# Nanobody substitutions against an RNase P protein

The target was the protein component of ribonuclease P from Acidaminococcus, part of the enzyme that trims the 5′ ends of precursor tRNAs.

Target sequence: MPRKNTYTQAHRVKAHEDFQKIHDKGQSVVDGYGVFYFLPSPHDHSQLGTAVGKKLGNAVLRNKIKRRMRETFRQHQYRLKKPVSIVWVARRRLAHAPFAMYETVFLRLAKKAGLL

The binder was a nanobody of 126 residues, with this starting sequence: QVQLVESGGGLVQPGGSLRLSCAASGSIADFSRLGWYRQAPGKQRELVAHIGLFGYTKYADSVKGRFTISRDNAKNTVYLQMNSLKPEDTAVYYCNERVPPEGSGAGGRGGYYESWGQGTQVTVSS

Predicted starting complex, target first:
């Protein structure tokens, strides 16, 4: 049976040093909507860190984008073929995109990264 | 193609301060890593400082507490504030940008573009 879609505090990239490590040493893929930086996860599950720059909008908008990114990860992380730690950076086009586009972007970047 | 141009170098006495600037000819992506490296005569180029996603920084041990890196994305500029300068800080200072390639290249994975400035001389001597 498929694993349940979960996103707990354990699924977040929380430590500043881990976020920096993924950005500095991770592989990356990019499209017009976003960037994935990624490394193998040190855990038995995947993790997501969200990155939404201040120039994309005010705090209310940036938090909305982050929630949509986390929800998309929660729904689709079971498709990832191995545990991976991902920093997902929003680009401006994602900030203006409907929520339905977040799934398309996540899966497209994951495919480019060889994670599916 | 982003061109990087450093400025603010010069001759300064020990204990003095300088502020280096690095202006980019085009937009710097907010997901890029920007940094300062230096190269003294006869030595290899070494990291001085870099600033990454959303402002987190890393410094060489030799400059911690004395140097501060910052970025102004609206001006497409990165700065290095250098205080309490020592003769050992004498070098050519280079600005650097590291960014993922746009446009999916072959395979669509990993690889970074790096852009470098031509350097600015900093000389610390009595």
């Amino acid at each position: 049976m498929p694993r349940k879609n979960t996103y707990t505090q354990a699924h977040r990239v929380k430590a500043h040093e881990d976020f920096q490590k993924i950005h500095d040493k991770g592989q990356s893929v990019v499209d017009g909507y976003g960037v994935f930086y990624f490394l193998p996860s040190p855990h038995d599950h995947s993790q997501l860190g969200t990155a939404v720059g201040k120039k994309l909008g005010n705090a209310v908008l940036r938090n909305k984008i982050k929630r949509r990114m986390r929800e998309t990860f929660r729904q689709h992380q079971y498709r990832l073929k191995k545990p991976v730690s991902i920093v997902w950076v929003a680009r401006r086009r994602l900030a203006h995109a409907p929520f339905a586009m977040y799934e398309t972007v996540f899966l497209r970047l994951a495919k480019k990264a060889g994670l599916l | 193609q982003v061109q990087l141009v450093e400025s603010g170098g010069g001759l300064v006495q020990p204990g003095g301060s300088l502020r280096l600037s690095c202006a980019a000819s085009g937009s710097i992506a907010d997901f890029s890593r920007l940094g300062w490296y230096r190269q003294a005569p006869g030595k290899q180029r070494e990291l001085v400082a870099h600033i990454g996603l959303f402002g987190y920084t890393k410094y060489a041990d030799s400059v911690k507490g004395r140097f501060t890196i910052s970025r102004d994305n609206a001006k497409n500029t990165v700065y290095l504030q250098m205080n309490s300068l020592k003769p050992e800080d004498t070098a050519v200072y280079y600005c650097n940008e590291r960014v993922p390639p746009e446009g999916s290249g072959a395979g669509g994975r990993g690889g970074y573009y790096e852009s470098w400035g031509q350097g600015t001389q900093v000389t610390v001597s009595s």

Residues are numbered sequentially along each chain, not by an antibody scheme. The site on the target included a helical stretch bearing His16, Gln20, His23 and Asp24, and strands bearing Ser28, Tyr37 and small hydrophobic residues such as Val30, Val35, Ala51 and Val89. Lys55, Arg91 and Lys112 added positive charge.

All structures and binding effects described here are computational predictions, not measurements. Each variant was made from the current lead, the best design up to that point, and compared with it.

## Y56I

Y56I, in CDR2, weakened predicted binding. The binder's Tyr56 had rested against the target's His16, Phe19 and Gln20, but with isoleucine no reliable pose emerged. A shorter, branched side chain may have been unable to cover the same stretch of helix.

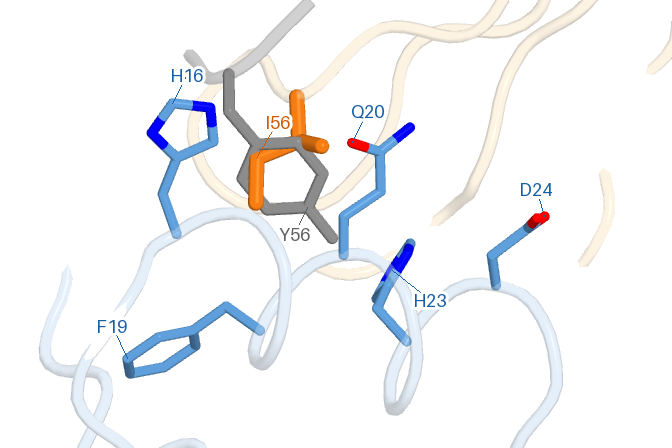
Y56I beside the target's His16, Phe19 and Gln20, with the old side chain in gray, the new one in orange and target residues in blue. Dashes in these pictures mark polar contacts in a single prediction; the discussion ignores those that don't recur across predictions.

## Y56N

Predicted binding was weaker with Y56N, and the complex could not be modelled with confidence. Asparagine can form hydrogen bonds but offers little surface for packing. With both a polar and a hydrophobic replacement falling short, the ring itself seemed to matter, and Tyr56 stayed.

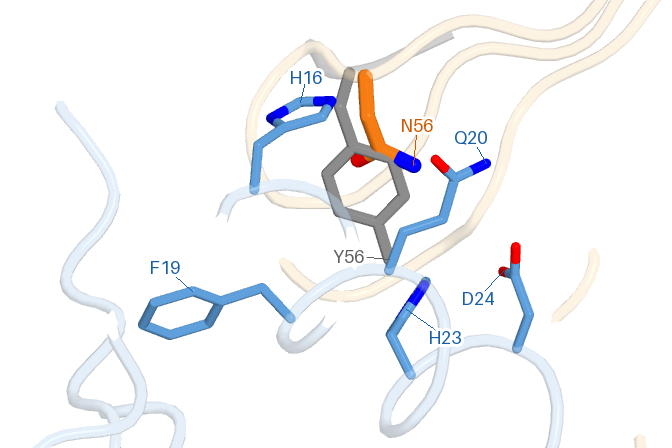
Y56N with the target's His16, Phe19, Gln20, His23 and Asp24.

## F31Y

F31Y, in CDR1, gave stronger predicted binding and became the current lead. Like phenylalanine, the tyrosine lay against the target's Val35, Val89 and Arg91, while its backbone hydrogen-bonded to His23 and Tyr37. Next door, the binder's Asp30 gained a salt bridge with the target's Lys55. That may have helped, although the added hydroxyl had no evident partner of its own.

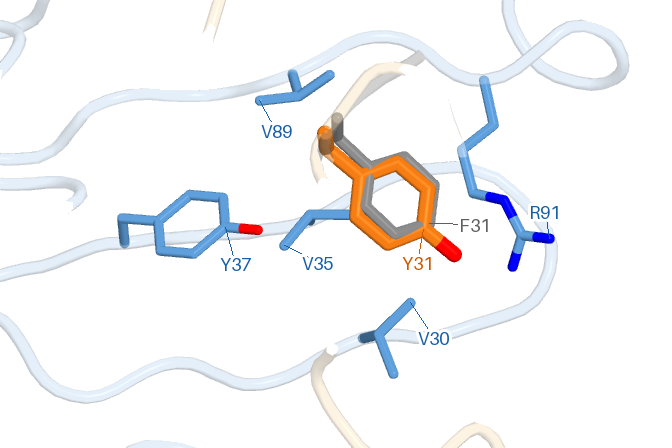
F31Y among the target's Val30, Val35, Tyr37, Val89 and Arg91.

## G107R

With G107R, in CDR3, predicted binding was essentially unchanged, so the substitution was dropped. Gly107 had only grazed the target's Lys111, Lys112 and Gly114, and arginine found no lasting partner. Elsewhere, the binder's Leu53 reached Ala51, and Tyr56 traded Phe19 for packing and a hydrogen bond with His23, to no net benefit.

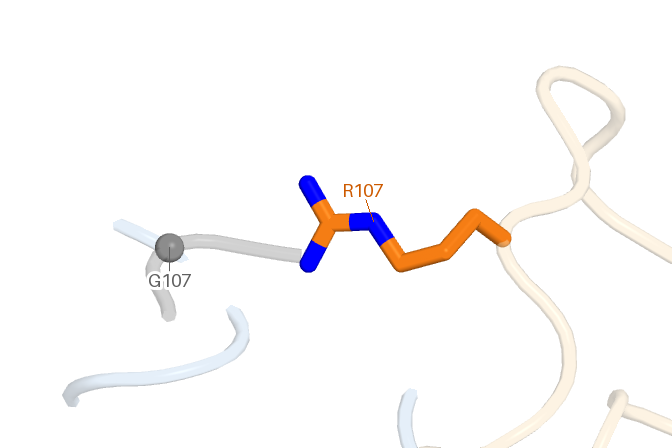
G107R, with the old binder laid onto the new pose and no target residue near enough to draw.

## L53F

L53F, in CDR2, made predicted binding much weaker. The binder's Leu53 had nestled against the target's His23 and Val89, whereas phenylalanine yielded no trustworthy pose. The space between helix and strand was probably too tight for a rigid ring.

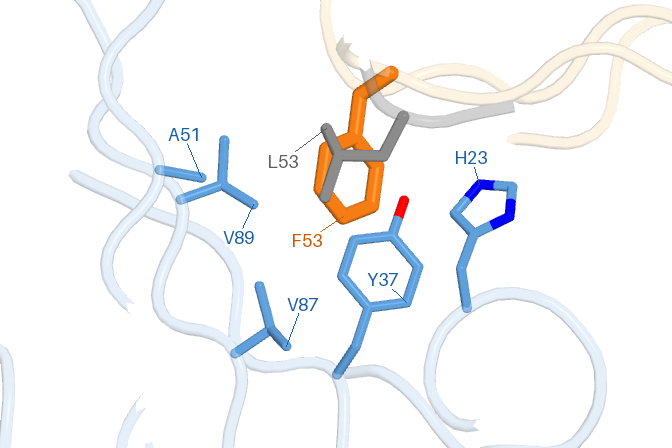
L53F amid the target's His23, Tyr37, Ala51, Val87 and Val89.

## L53M

Predicted binding held level with L53M. Methionine kept leucine's contacts with His23 and Val89, while the binder's neighboring Phe54 shifted from the target's Val52 to Val87. A flexible chain of about leucine's size apparently fitted where the ring had not. It brought no advantage, and Leu53 remained.

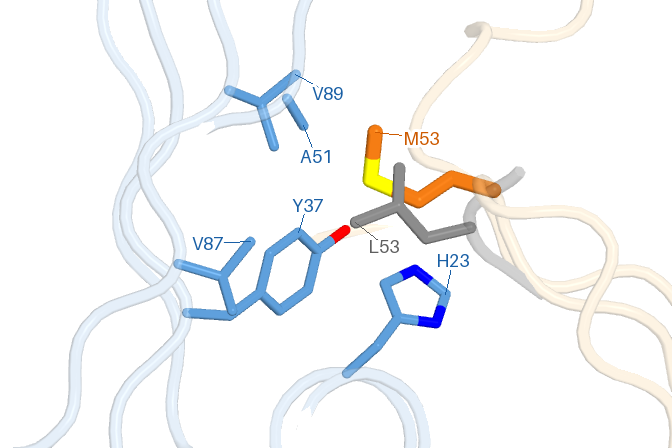
L53M with the target's His23, Tyr37, Ala51, Val87 and Val89.

## G108S

G108S, in CDR3, made no real difference to predicted binding and was not kept. The binder's Gly108 had formed a backbone-to-backbone hydrogen bond with the target's Lys112, which serine merely brushed. That bond evidently contributed little.

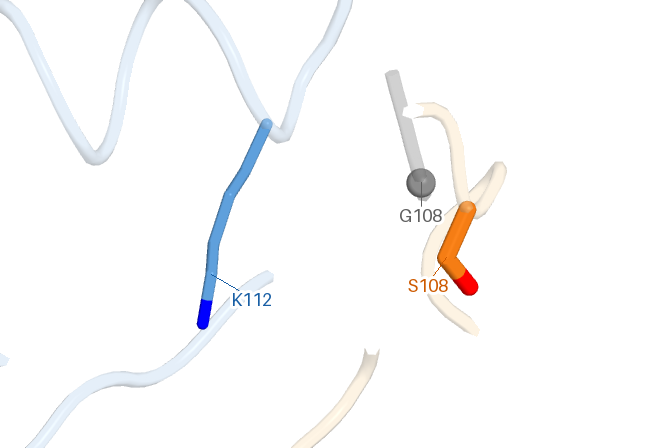
G108S next to the target's Lys112.

## P101R

Predicted binding grew stronger with P101R, in CDR3, and this variant became the current lead. Proline and arginine alike made only glancing contact with the target's Val30, so the contacts did not explain the gain. Removing proline's backbone constraint might have let the loop settle differently, but that is conjecture.

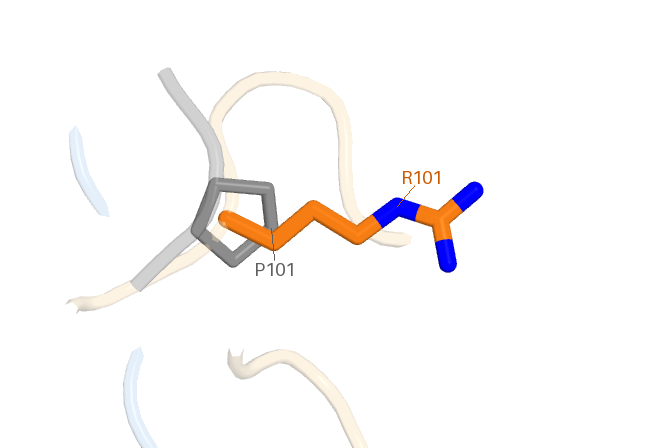
P101R, with no target residue close enough to be shown.

## K58H

K58H, in CDR2, led to weaker predicted binding. The binder's Lys58 had lightly touched the target's Gln20 and Asp24, and histidine retained only the touch on Gln20. The shorter, mostly neutral side chain may have given up an attraction to Asp24. Although the binder's Tyr31 gained packing on Tyr37, lysine was retained.

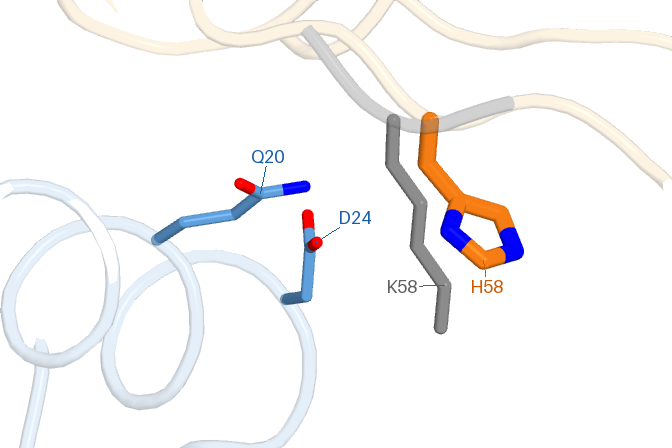
K58H near the target's Gln20 and Asp24.

## Y112Q

Y112Q, in CDR3, strengthened predicted binding and joined F31Y and P101R in the current lead. The binder's Tyr112 had leaned on the target's Ser28 and Tyr37 and hydrogen-bonded to the backbone of Gly26. Glutamine instead concentrated on Ser28, both packing against it and hydrogen-bonding to it.

The binder's Glu102 also gained packing on Asp31 and a hydrogen bond to the Gly32 backbone, while Phe54 lost touch with Val52 and Gly53. The smaller amide plausibly let CDR3 lie better along the strand.

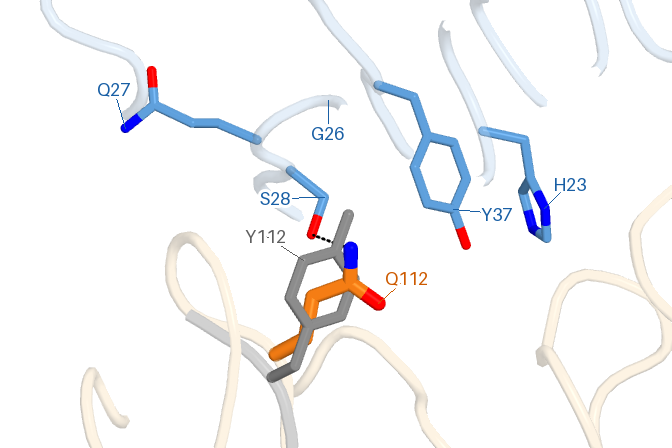
Y112Q with the target's Gly26, Gln27, Ser28 and Tyr37.

## Q112M

Q112M left predicted binding weaker and was set aside. Methionine resembles glutamine in length but lacks the amide, and it abandoned the target's Ser28 for Tyr37. The binder's Pro100 lost Val35, and Glu102 lost its bond to Gly32, though Tyr56 picked up His16. Hydrophobic packing seemed a poor substitute for the polar link to Ser28.

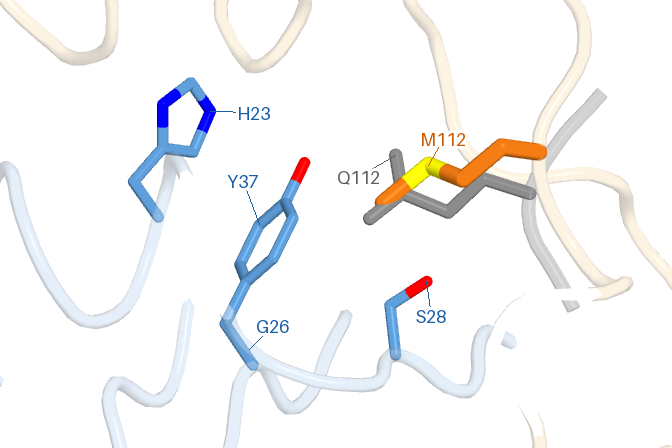
Q112M beside the target's Gly26, Ser28 and Tyr37.

## A106P

Predicted binding stayed about the same with A106P, in CDR3, so alanine remained. Neither residue contacted the target consistently. The binder's Glu102 lost its hydrogen bond to the target's Gly32 here too, suggesting that this bond alone was not decisive.

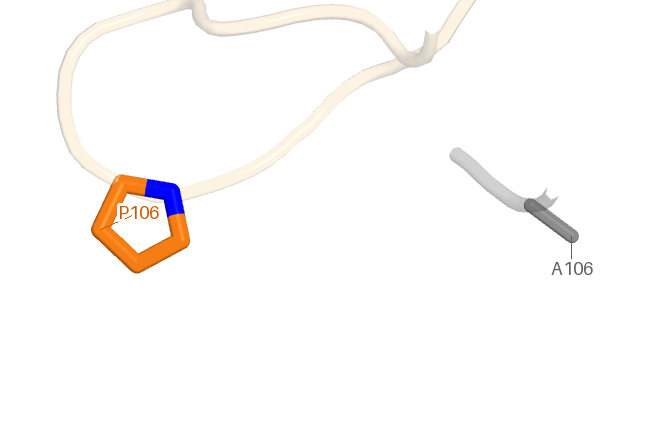
A106P, with the old binder overlaid on the new pose and no target residue within drawing range.

## Q112E

With Q112E, predicted binding was weaker, and Gln112 kept its place. Glutamate still hydrogen-bonded to the target's Ser28 but no longer packed against it. The binder's Arg33 swapped its salt bridge with Asp24 for bonds to the backbone of His23 and Gly26, Arg98 lost its bond to His23, and Tyr31 moved from Val89 to Tyr37. A negative charge may have disturbed this polar network, implying that reaching Ser28 was not enough.

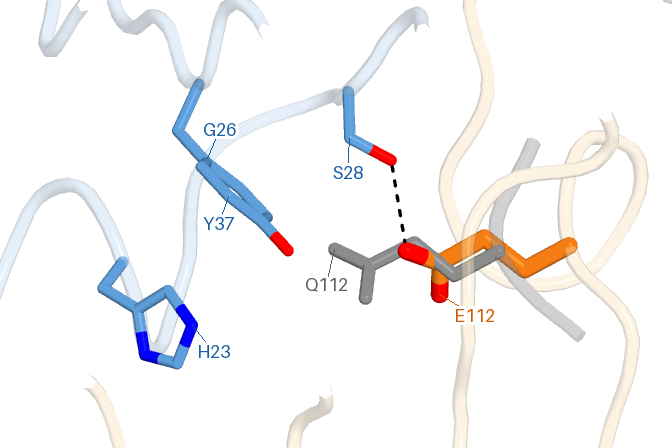
Q112E with the target's His23, Gly26, Ser28 and Tyr37.

## G110H

G110H, in CDR3, had no appreciable effect on predicted binding and was not carried forward. Where glycine had skimmed the target's Ser28, histidine formed a backbone-to-backbone hydrogen bond with it. The binder's Pro100 meanwhile lost contact with Val35, and the two changes may have cancelled out.

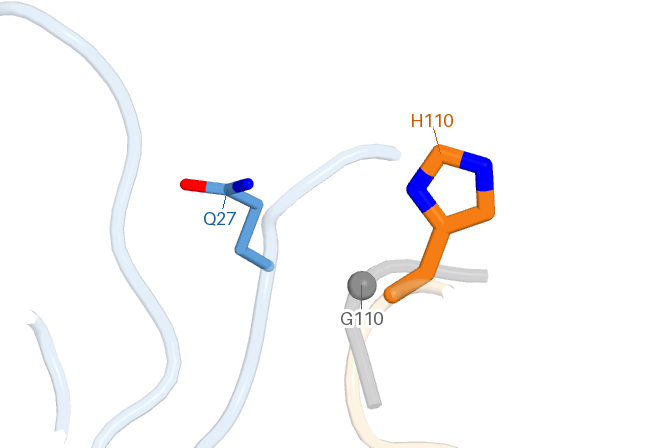
G110H alongside the target's Gln27.

## Y31L

Predicted binding became far weaker with Y31L. The binder's Tyr31 had spanned the target's Val35, Val89 and Arg91, with backbone bonds to His23 and Tyr37, but leucine produced no dependable pose. Since phenylalanine and tyrosine had both supported those contacts, the position appeared to need a broad aromatic ring rather than hydrophobicity alone.

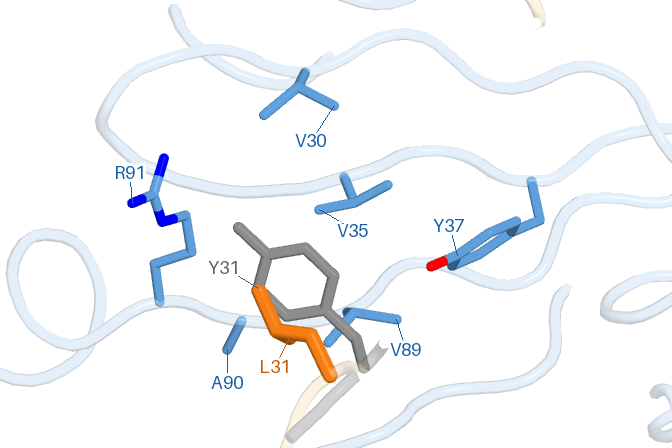
Y31L among the target's Val35, Tyr37, Val89 and Arg91.

## H50W

H50W, in CDR2, resulted in weaker predicted binding and was discarded. The binder's His50 had scarcely met the target's Asp24, while tryptophan pressed against both Gln20 and Asp24. The binder's Phe54 regained Val52 and Gly53, and Tyr56 reached His16, but Tyr56 and Arg98 both lost their hold on His23. The bulky ring seemed to buy new contacts at the expense of more useful ones.

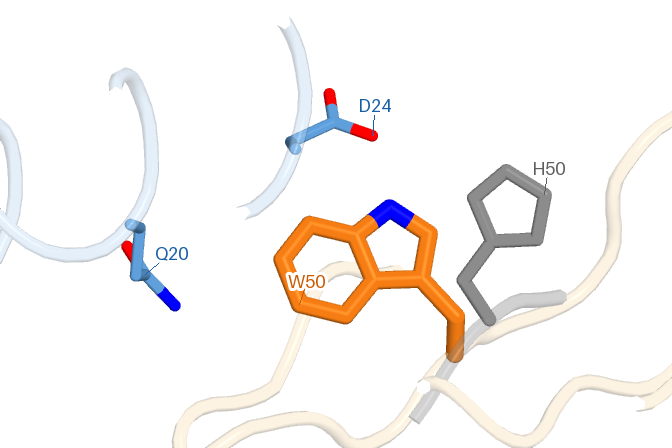
H50W against the target's Gln20 and Asp24.

## Y56R

Y56R weakened predicted binding, so tyrosine stayed. In the current lead, the binder's Tyr56 packed against the target's Gln20 and His23 and hydrogen-bonded to His23. Arginine bonded to His16 instead and lay along Phe19 and Gln20. It had the reach but, like isoleucine and asparagine, lacked the aromatic ring that this helix face appeared to prefer.

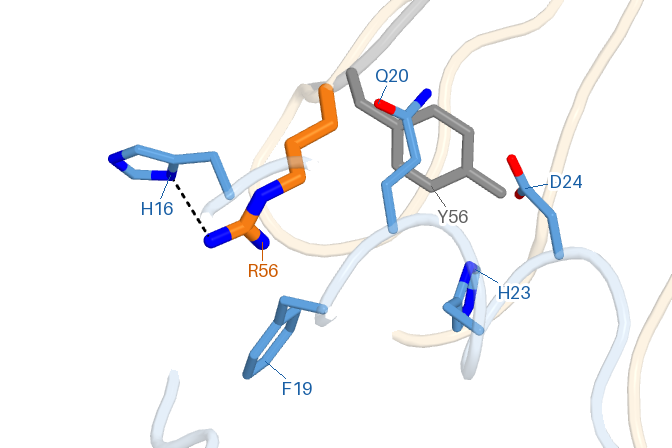
Y56R with the target's His16, Phe19, Gln20 and His23.

## F31Y + P101R + Y112Q

The best design overall combined F31Y + P101R + Y112Q. Its predicted binding was much stronger than that of the starting nanobody, and its interface was modelled with confidence.

Final sequence: QVQLVESGGGLVQPGGSLRLSCAASGSIADYSRLGWYRQAPGKQRELVAHIGLFGYTKYADSVKGRFTISRDNAKNTVYLQMNSLKPEDTAVYYCNERVPREGSGAGGRGGQYESWGQGTQVTVSS

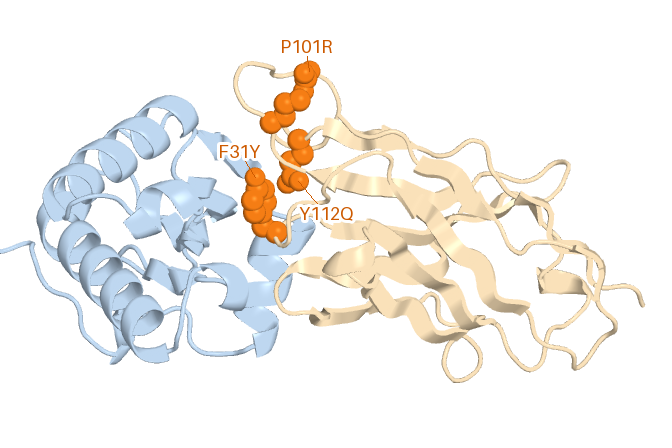
The whole final complex, with the target in pale blue, the binder in pale orange and the side chains that differ from the start as orange spheres.

## What this target wants from a binder

The predictions favored an interface built around the target's His23 and the adjacent strands. Binder position 31 needed an aromatic ring over Val35, Val89 and Arg91, preferably tyrosine. Position 53 suited a medium-sized, nonaromatic hydrophobic residue against His23, either leucine or methionine. Position 56 did best with tyrosine on Gln20 and His23, and position 112 with glutamine's neutral amide at Ser28. Arginine was favored over proline at 101, for unclear reasons.

Several binder residues supported the final model without being tested. Arg33 formed a salt bridge with the target's Asp24, Arg98 bonded to the backbone of His23 and Asp24, Phe54 rested on Ala51, and Pro100 and Glu102 lay along the strands around Val30.

The predictions argued against losing the rings at binder positions 31 and 56, adding bulky aromatics at 50 or 53, and placing methionine or glutamate at 112. Lysine was preferred to histidine at 58, even though it ended up near the like-charged Lys25 of the target. The substitutions tried at 106, 107, 108 and 110 left predicted binding about where it was, suggesting that this part of CDR3 carried little of the interface.